# Nanobody design against a DUF7661 protein from Nitrospirota

The target was a DUF7661 domain-containing protein from Nitrospirota, and the sequence used may represent a single domain of it.

Target sequence: MSDLKAESLSFDVFGRMMQAKRIDGRWQLFLVGAEGKKRPVPDVSVPPHLSAEELLTFLDDLYHEFASPSHPSVRRC

Starting nanobody (VHH): QVQLVESGGGLVQAGGSLRLSCAASGFTSSRLWRYWYRQAPGKEREWVAAISPDGGRTEYADSVKGRFTISRDNAKNTVYLQMNSLKPEDTAVYYCYVPYGGQYWGQGTQVTVSA

Computed backbone of the complex, before any changes:
Amino acid sequence: MSDLKAESLSFDVFGRMMQAKRIDGRWQLFLVGAEGKKRPVPDVSVPPHLSAEELLTFLDDLYHEFASPSHPSVRRC
Amino acid sequence: QVQLVESGGGLVQAGGSLRLSCAASGFTSSRLWRYWYRQAPGKEREWVAAISPDGGRTEYADSVKGRFTISRDNAKNTVYLQMNSLKPEDTAVYYCYVPYGGQYWGQGTQVTVSA
């Protein structure tokens, strides 16, 4: 049994913690709960070549409706 | 209402060229990245190209680099994909895509490249 080493990035998406993991040449997104519980977000088409900076912009645009004065932008963690 | 409409697809011989267009309406797209995806028969939809809001940064899938050029005309709210040196493996339905308060897709335009 082999484990794939996955690139993983964390983001504060307008107050919601998300993780992006590189799996099989693709980015997969997860919501991360208060106790670290991860739940997949399978229906988002993420361009596979995005860098961390480009992912930040992608998430900011995708979820822009959740922006608020207290959470005006997506931030990398 | 956000709408994306692709055009410019067709049948072309290998080595040929096509130019796709995607007109956007119902939102101000000039502040957004714009994307092209494609889906070949029996395959998952795959990213092809991306362009920054001002057009100054472009990104391409490895399989199309040097052959495809993404561009935009913000006055027309339109993004383009110039496809040169087409190969049979470029055969797919081509979609434009905007992630902005959700995921928005056009209806797609068919590109068929014959040997």

The site on the target combined a loop running from Asp43 to His49, the helical residues Glu54, Phe58, Asp61, Leu62, His64 and Glu65, and the strand residue Arg26. Numbering is sequential along each chain and follows no antibody scheme.

Nothing was measured in the laboratory, and every structure and outcome here was computed. At each step a script edited the nanobody, and the variant was compared with the parent, meaning the best design up to that point.

## Step 1: W33K and E59Y

With W33K in CDR1 and E59Y in CDR2, the nanobody was predicted to bind far worse. Its Trp33 had only grazed target Thr57, while its Glu59 lay near the like charge of target Glu54. Removing that repulsion could have helped in principle, but the variant had no reliable pose, and neither edit could be blamed individually.

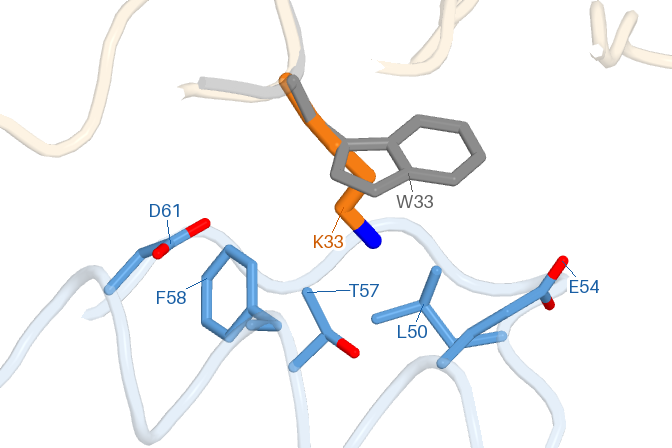
W33K near target Glu54, Thr57 and Phe58, with the variant laid onto the parent's pose (old side chain gray, new one orange, target residues blue). Dashes in these pictures mark polar contacts in a single prediction; the discussion ignores those that don't recur across predictions.

## Step 2: Q103L

Q103L, in CDR3, was strongly disfavored by the calculation. The binder's Gln103 had hydrogen-bonded to the backbone of target Asp43 and Ser45 while resting against Val44. A leucine side chain can pack but cannot form hydrogen bonds, which probably explained why the variant could not be placed with confidence.

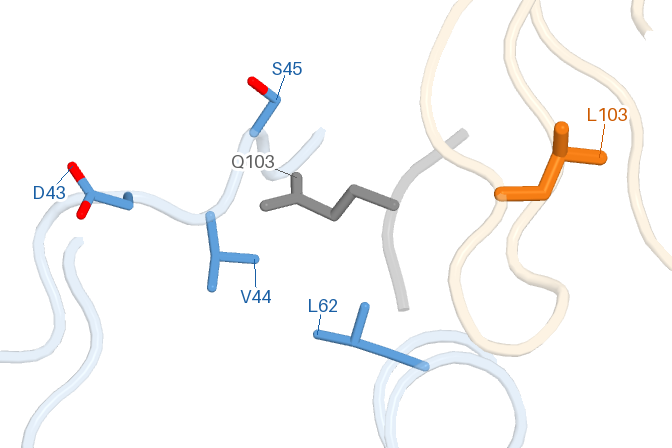
Q103L beside target Asp43, Val44 and Ser45, superimposed on the parent's pose.

## Step 3: Y97F and G102V

The CDR3 edits Y97F and G102V together were predicted to weaken binding. In the parent, Tyr97 hydrogen-bonded to the target's Ser45 backbone and leaned on Phe58, and Gly102 made a backbone-to-backbone hydrogen bond with target Leu62. The variant's pose was uncertain. Losing the tyrosine hydroxyl or crowding the glycine position with a branched side chain could each have been responsible.

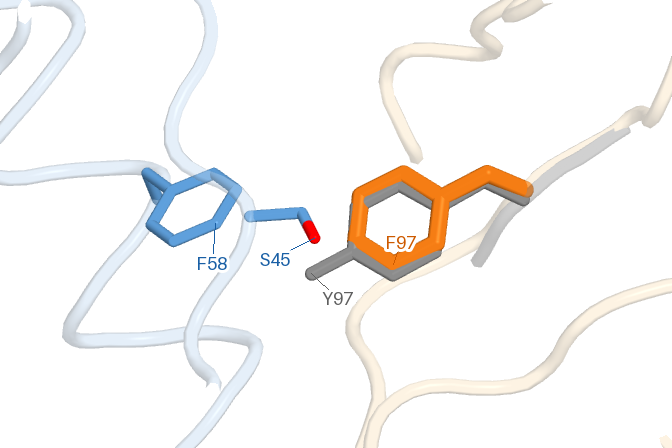
Y97F with target Ser45 and Phe58.

## Step 4: L32Y and Q103N

Pairing L32Y in CDR1 with Q103N proved far inferior by the score. The binder's Leu32 had made only glancing contact with target Asp61, whereas Gln103 was bonded to the target loop. Asparagine keeps the amide but is a carbon shorter, so it may have fallen short of the Asp43 and Ser45 backbone. No dependable pose emerged, and the bulkier Tyr32 could also have contributed.

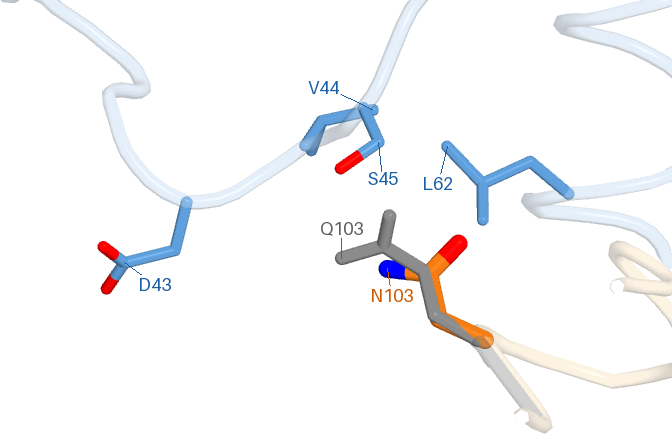
Q103N near target Asp43, Val44 and Ser45, laid onto the parent's pose.

## Step 5: P99I

The CDR3 variant P99I was predicted to bind worse. The binder's Pro99 had nestled against target Phe58 and Leu62, a hydrophobic patch on the helix. Isoleucine suited that chemistry, yet the variant had no trustworthy pose. Its longer side chain may have been too much for the space available.

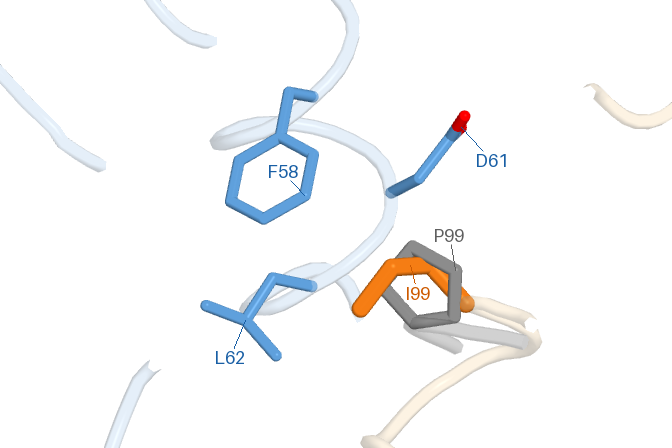
P99I alongside target Phe58, Asp61 and Leu62.

## Step 6: P99V

P99V was predicted to bind far more tightly, and this variant became the parent. Val99 kept the proline's packing against target Phe58 and Leu62 and extended it to Asp61. Valine is a carbon smaller than isoleucine, so the contrast with step 5 suggested a snug space that suited a compact, branched side chain. Release from proline's rigid ring may also have let CDR3 settle against the helix.

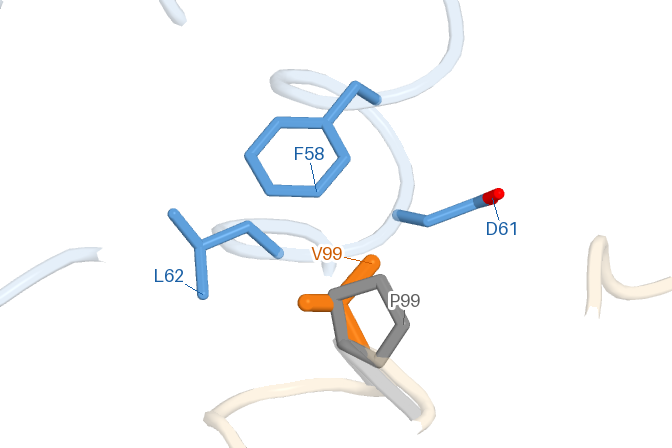
P99V alongside target Phe58, Asp61 and Leu62.

## Step 7: Y35K

The calculation heavily disfavored Y35K in CDR1. The binder's Tyr35 had lain against target Pro47, a common pairing in which an aromatic face covers the proline ring. Lysine offered no such face and may have brought a charge into a largely nonpolar contact. Its variant could not be positioned reliably.

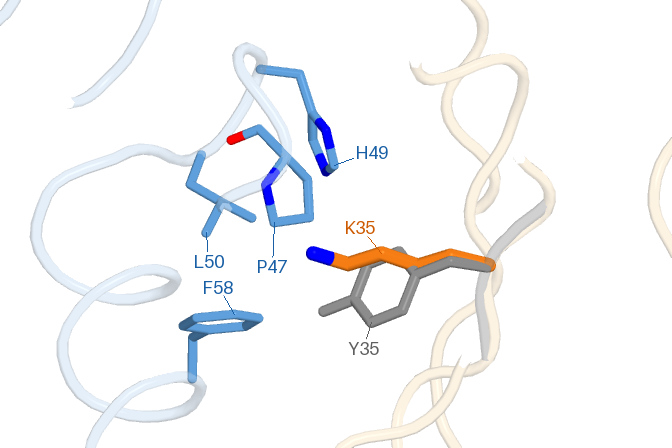
Y35K near target Pro47, His49 and Phe58, superimposed on the parent's pose.

## Step 8: Y97V

Y97V was predicted to bind much more weakly. In the new parent, Tyr97 both packed against target Ser45 and hydrogen-bonded to its backbone, whereas Val97 made no lasting contact. The damage spread along CDR3: Gly101 lost its backbone bond to target Leu62, and Gln103 lost its bond to Asp43 and its packing against Val44. The tyrosine thus appeared to help seat the whole loop.

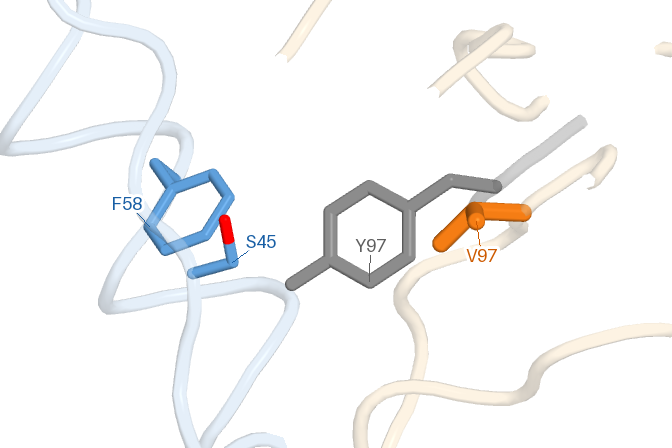
Y97V with target Ser45 and Phe58.

## Step 9: Y97F and Y100L

The combination of Y97F and Y100L in CDR3 was far inferior by the score. Phe97 lacked the hydrogen bond to the target's Ser45 backbone and merely brushed Ser45 and Phe58. The binder's Tyr100 had packed against target His64, but Leu100 only skimmed His64 and Asp61. The missing hydroxyl at 97 was a plausible cause, although both contacts had loosened at once.

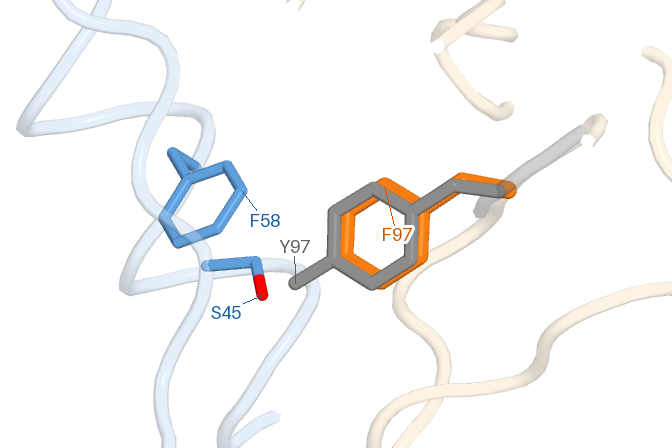
Y97F with target Ser45 and Phe58.

## Step 10: Y97G and Y100R

A variant carrying Y97G and Y100R was predicted to bind much worse. Glycine removed the side chain that had held target Ser45, and arginine replaced the ring that had rested on target His64. Arginine might in principle have paired with nearby target Asp61, but there was no credible pose to show this, and the two effects could not be separated.

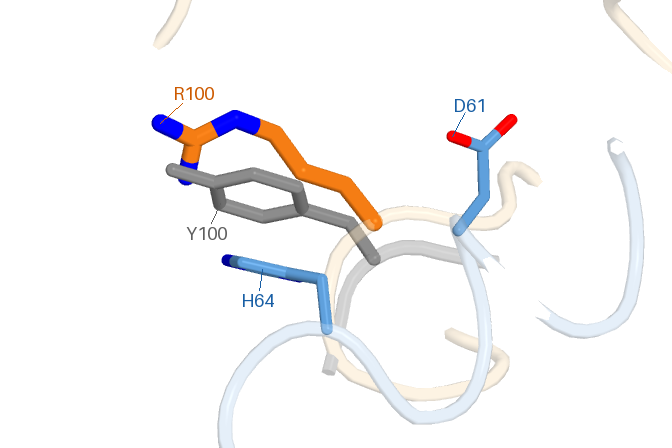
Y100R near target Asp61 and His64.

## Step 11: W33N and Y97Q

W33N together with Y97Q was disfavored by the calculation. The binder's Trp33 had lightly touched target Glu54, and Asn33 made no stable contact. Gln97 only grazed target Ser45, and the framework residue Tyr37 also lost its hydrogen bond to the Ser45 backbone. A flexible amide seemed a poor substitute for tyrosine's rigid reach, though its share of the outcome was not isolated.

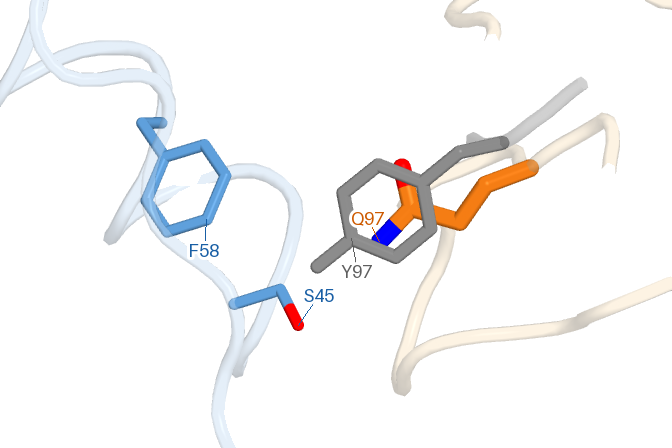
Y97Q with target Ser45 and Phe58.

## Step 12: Y100F

Y100F was predicted to bind about as well as the parent, which was retained. The binder's Tyr100 had packed against target His64, while Phe100 just brushed Asp61. Neither the hydroxyl nor close packing on His64 therefore seemed essential. This hinted that position 97 had driven the losses in steps 9 and 10, although leucine and arginine were never tried alone at position 100.

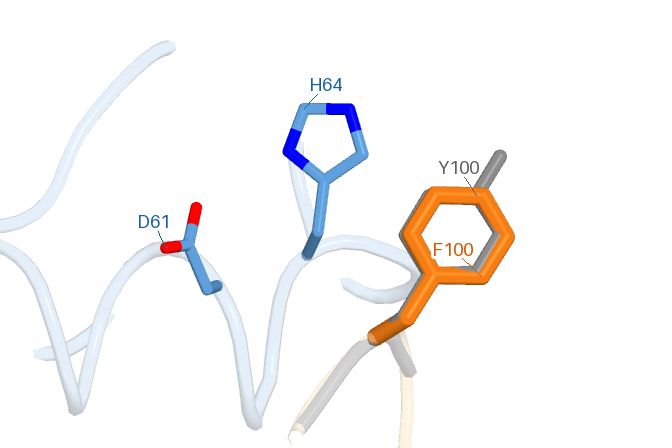
Y100F near target Asp61 and His64.

## Step 13: G101A

With G101A in CDR3, predicted binding was weaker. The backbone of Gly101 had hydrogen-bonded to the backbone of target Asp61 and Leu62, and also to His64. Ala101 kept only the Asp61 bond, and neighboring Tyr100 came away from His64. Even a methyl group apparently disturbed this close approach, perhaps by crowding or by restricting the backbone shapes that glycine allows.

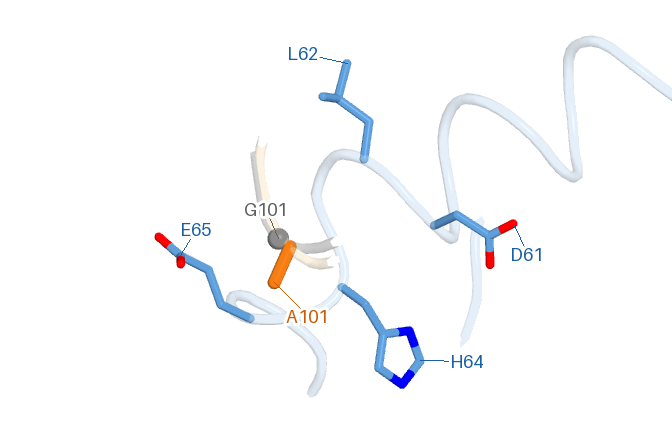
G101A near target Asp61, Leu62, His64 and Glu65.

## Step 14: Y97A

Y97A was strongly disfavored by the calculation. Alanine had neither the bulk to pack against target Ser45 as the tyrosine had nor a polar group to bond with its backbone, and the variant found no convincing pose. As with Y97V, this single edit showed how much the modelled complex relied on the binder's Tyr97.

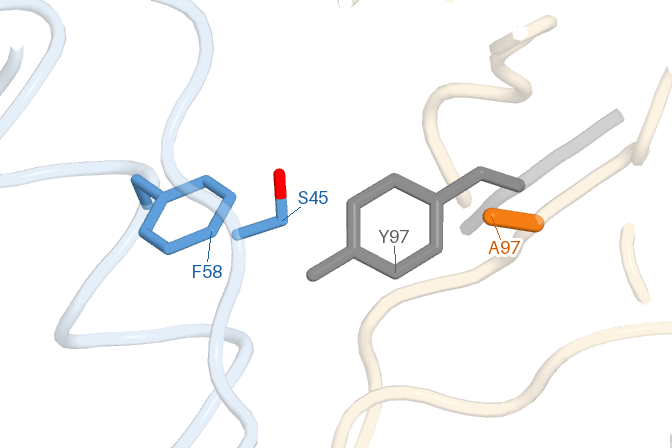
Y97A with target Ser45 and Phe58.

## Step 15: A50L and Y97K

The variant with A50L in CDR2 and Y97K was predicted to bind far more weakly. The binder's Ala50 had sat at the edge of contact with target His49, where leucine may have been too large. Lysine is long and can donate hydrogen bonds, but it lacks the flat ring with which Tyr97 met target Ser45. The pose was unreliable, leaving either edit a possible cause.

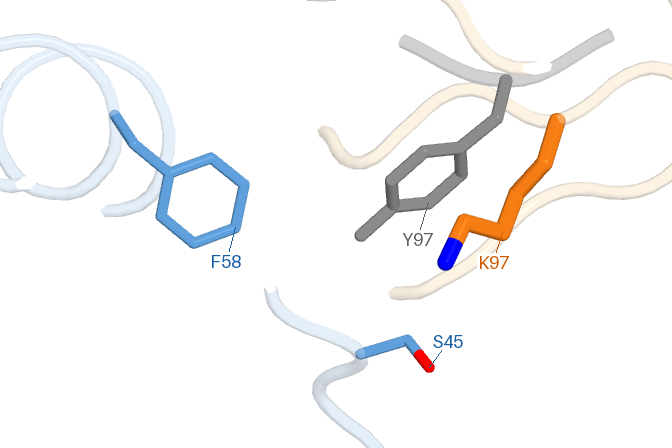
Y97K with target Ser45 and Phe58.

## Step 16: T28D and R34M

The CDR1 edits T28D and R34M were superior by the score, and both were carried into the new parent. Neither position touched the target consistently before or after, so contacts did not explain the gain. The pair made the binder more negative and might have altered the shape of CDR1, but neither edit was tested alone.

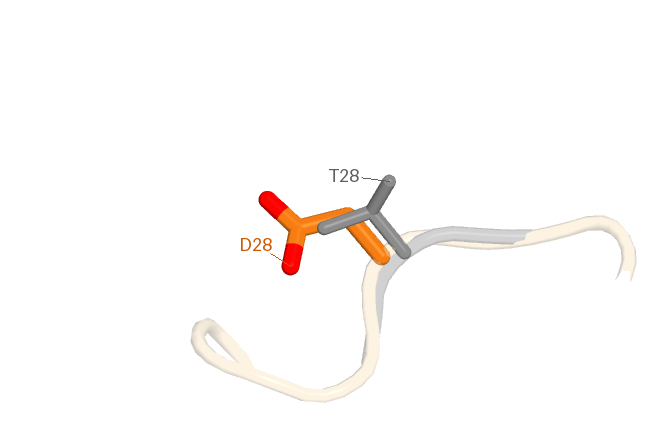
T28D, with no target residue close enough to be drawn.

## Step 17: W33S

W33S was predicted to bind better and was kept. The binder's Trp33 had only brushed target Glu54 and Thr57, and Ser33 made no persistent contact. Elsewhere on the binder, Tyr37 lost its bond to the target's Ser45 backbone, Trp47 came off target Pro47, and Glu59 was no longer close to the like charge of target Glu54.

Relief of that repulsion may have helped, though the contacts did not settle the cause. Shedding tryptophan had not sufficed in steps 1 and 11, where other replacements came with a second edit.

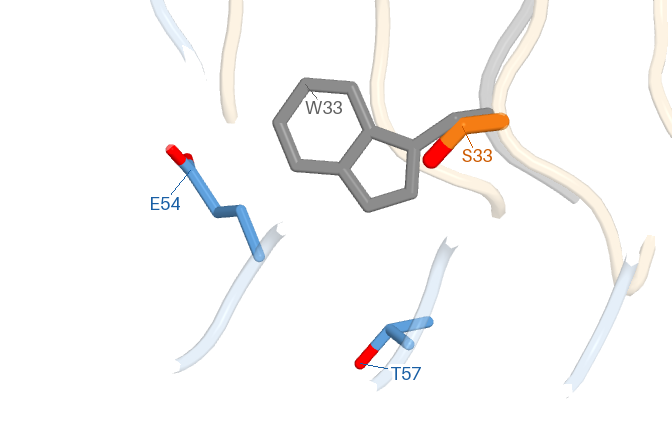
W33S near target Glu54 and Thr57.

## Final design

The best design overall carried T28D, W33S, R34M and P99V. It was predicted to bind far better than the starting nanobody, and its interface was modelled with confidence.

Final sequence: QVQLVESGGGLVQAGGSLRLSCAASGFDSSRLSMYWYRQAPGKEREWVAAISPDGGRTEYADSVKGRFTISRDNAKNTVYLQMNSLKPEDTAVYYCYVVYGGQYWGQGTQVTVSA

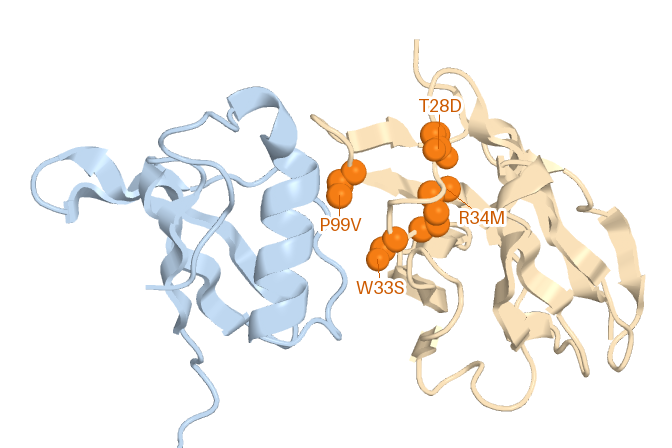
The whole final complex, with the target pale blue, the binder pale orange and the side chains that differ from the start as orange spheres.

## What the target wants from a binder

The predictions favored a CDR3 that gripped both the target's loop and its helix. On the loop side, that meant tyrosine at binder position 97 and glutamine at 103, whose polar tips reached the exposed backbone of target Ser45 and, for the glutamine, Asp43. Every variant that replaced either was disfavored, although many carried a second edit.

On the helix side, the calculation preferred valine at 99 against target Phe58, Asp61 and Leu62, over both proline and isoleucine. Glycine at 101 allowed close backbone hydrogen bonding, as did glycine at 102, which was never edited alone. Position 100 accepted either tyrosine or phenylalanine.

Around this core, the predictions favored keeping the aromatic Tyr35 against target Pro47, and serine over tryptophan at 33. Asp28 and Met34 were supported only as a pair. The final model also had binder Trp47 against target Pro48 and His49, binder Trp105 against Ser45, and salt bridges from binder Glu44 to target Arg26 and from binder Arg57 to target Glu54, but these positions went untested.

The changes to avoid, by these predictions, were shrinking Tyr97, removing the amide of Gln103, putting lysine at 35, and adding bulk at 101 or going beyond valine's size at 99.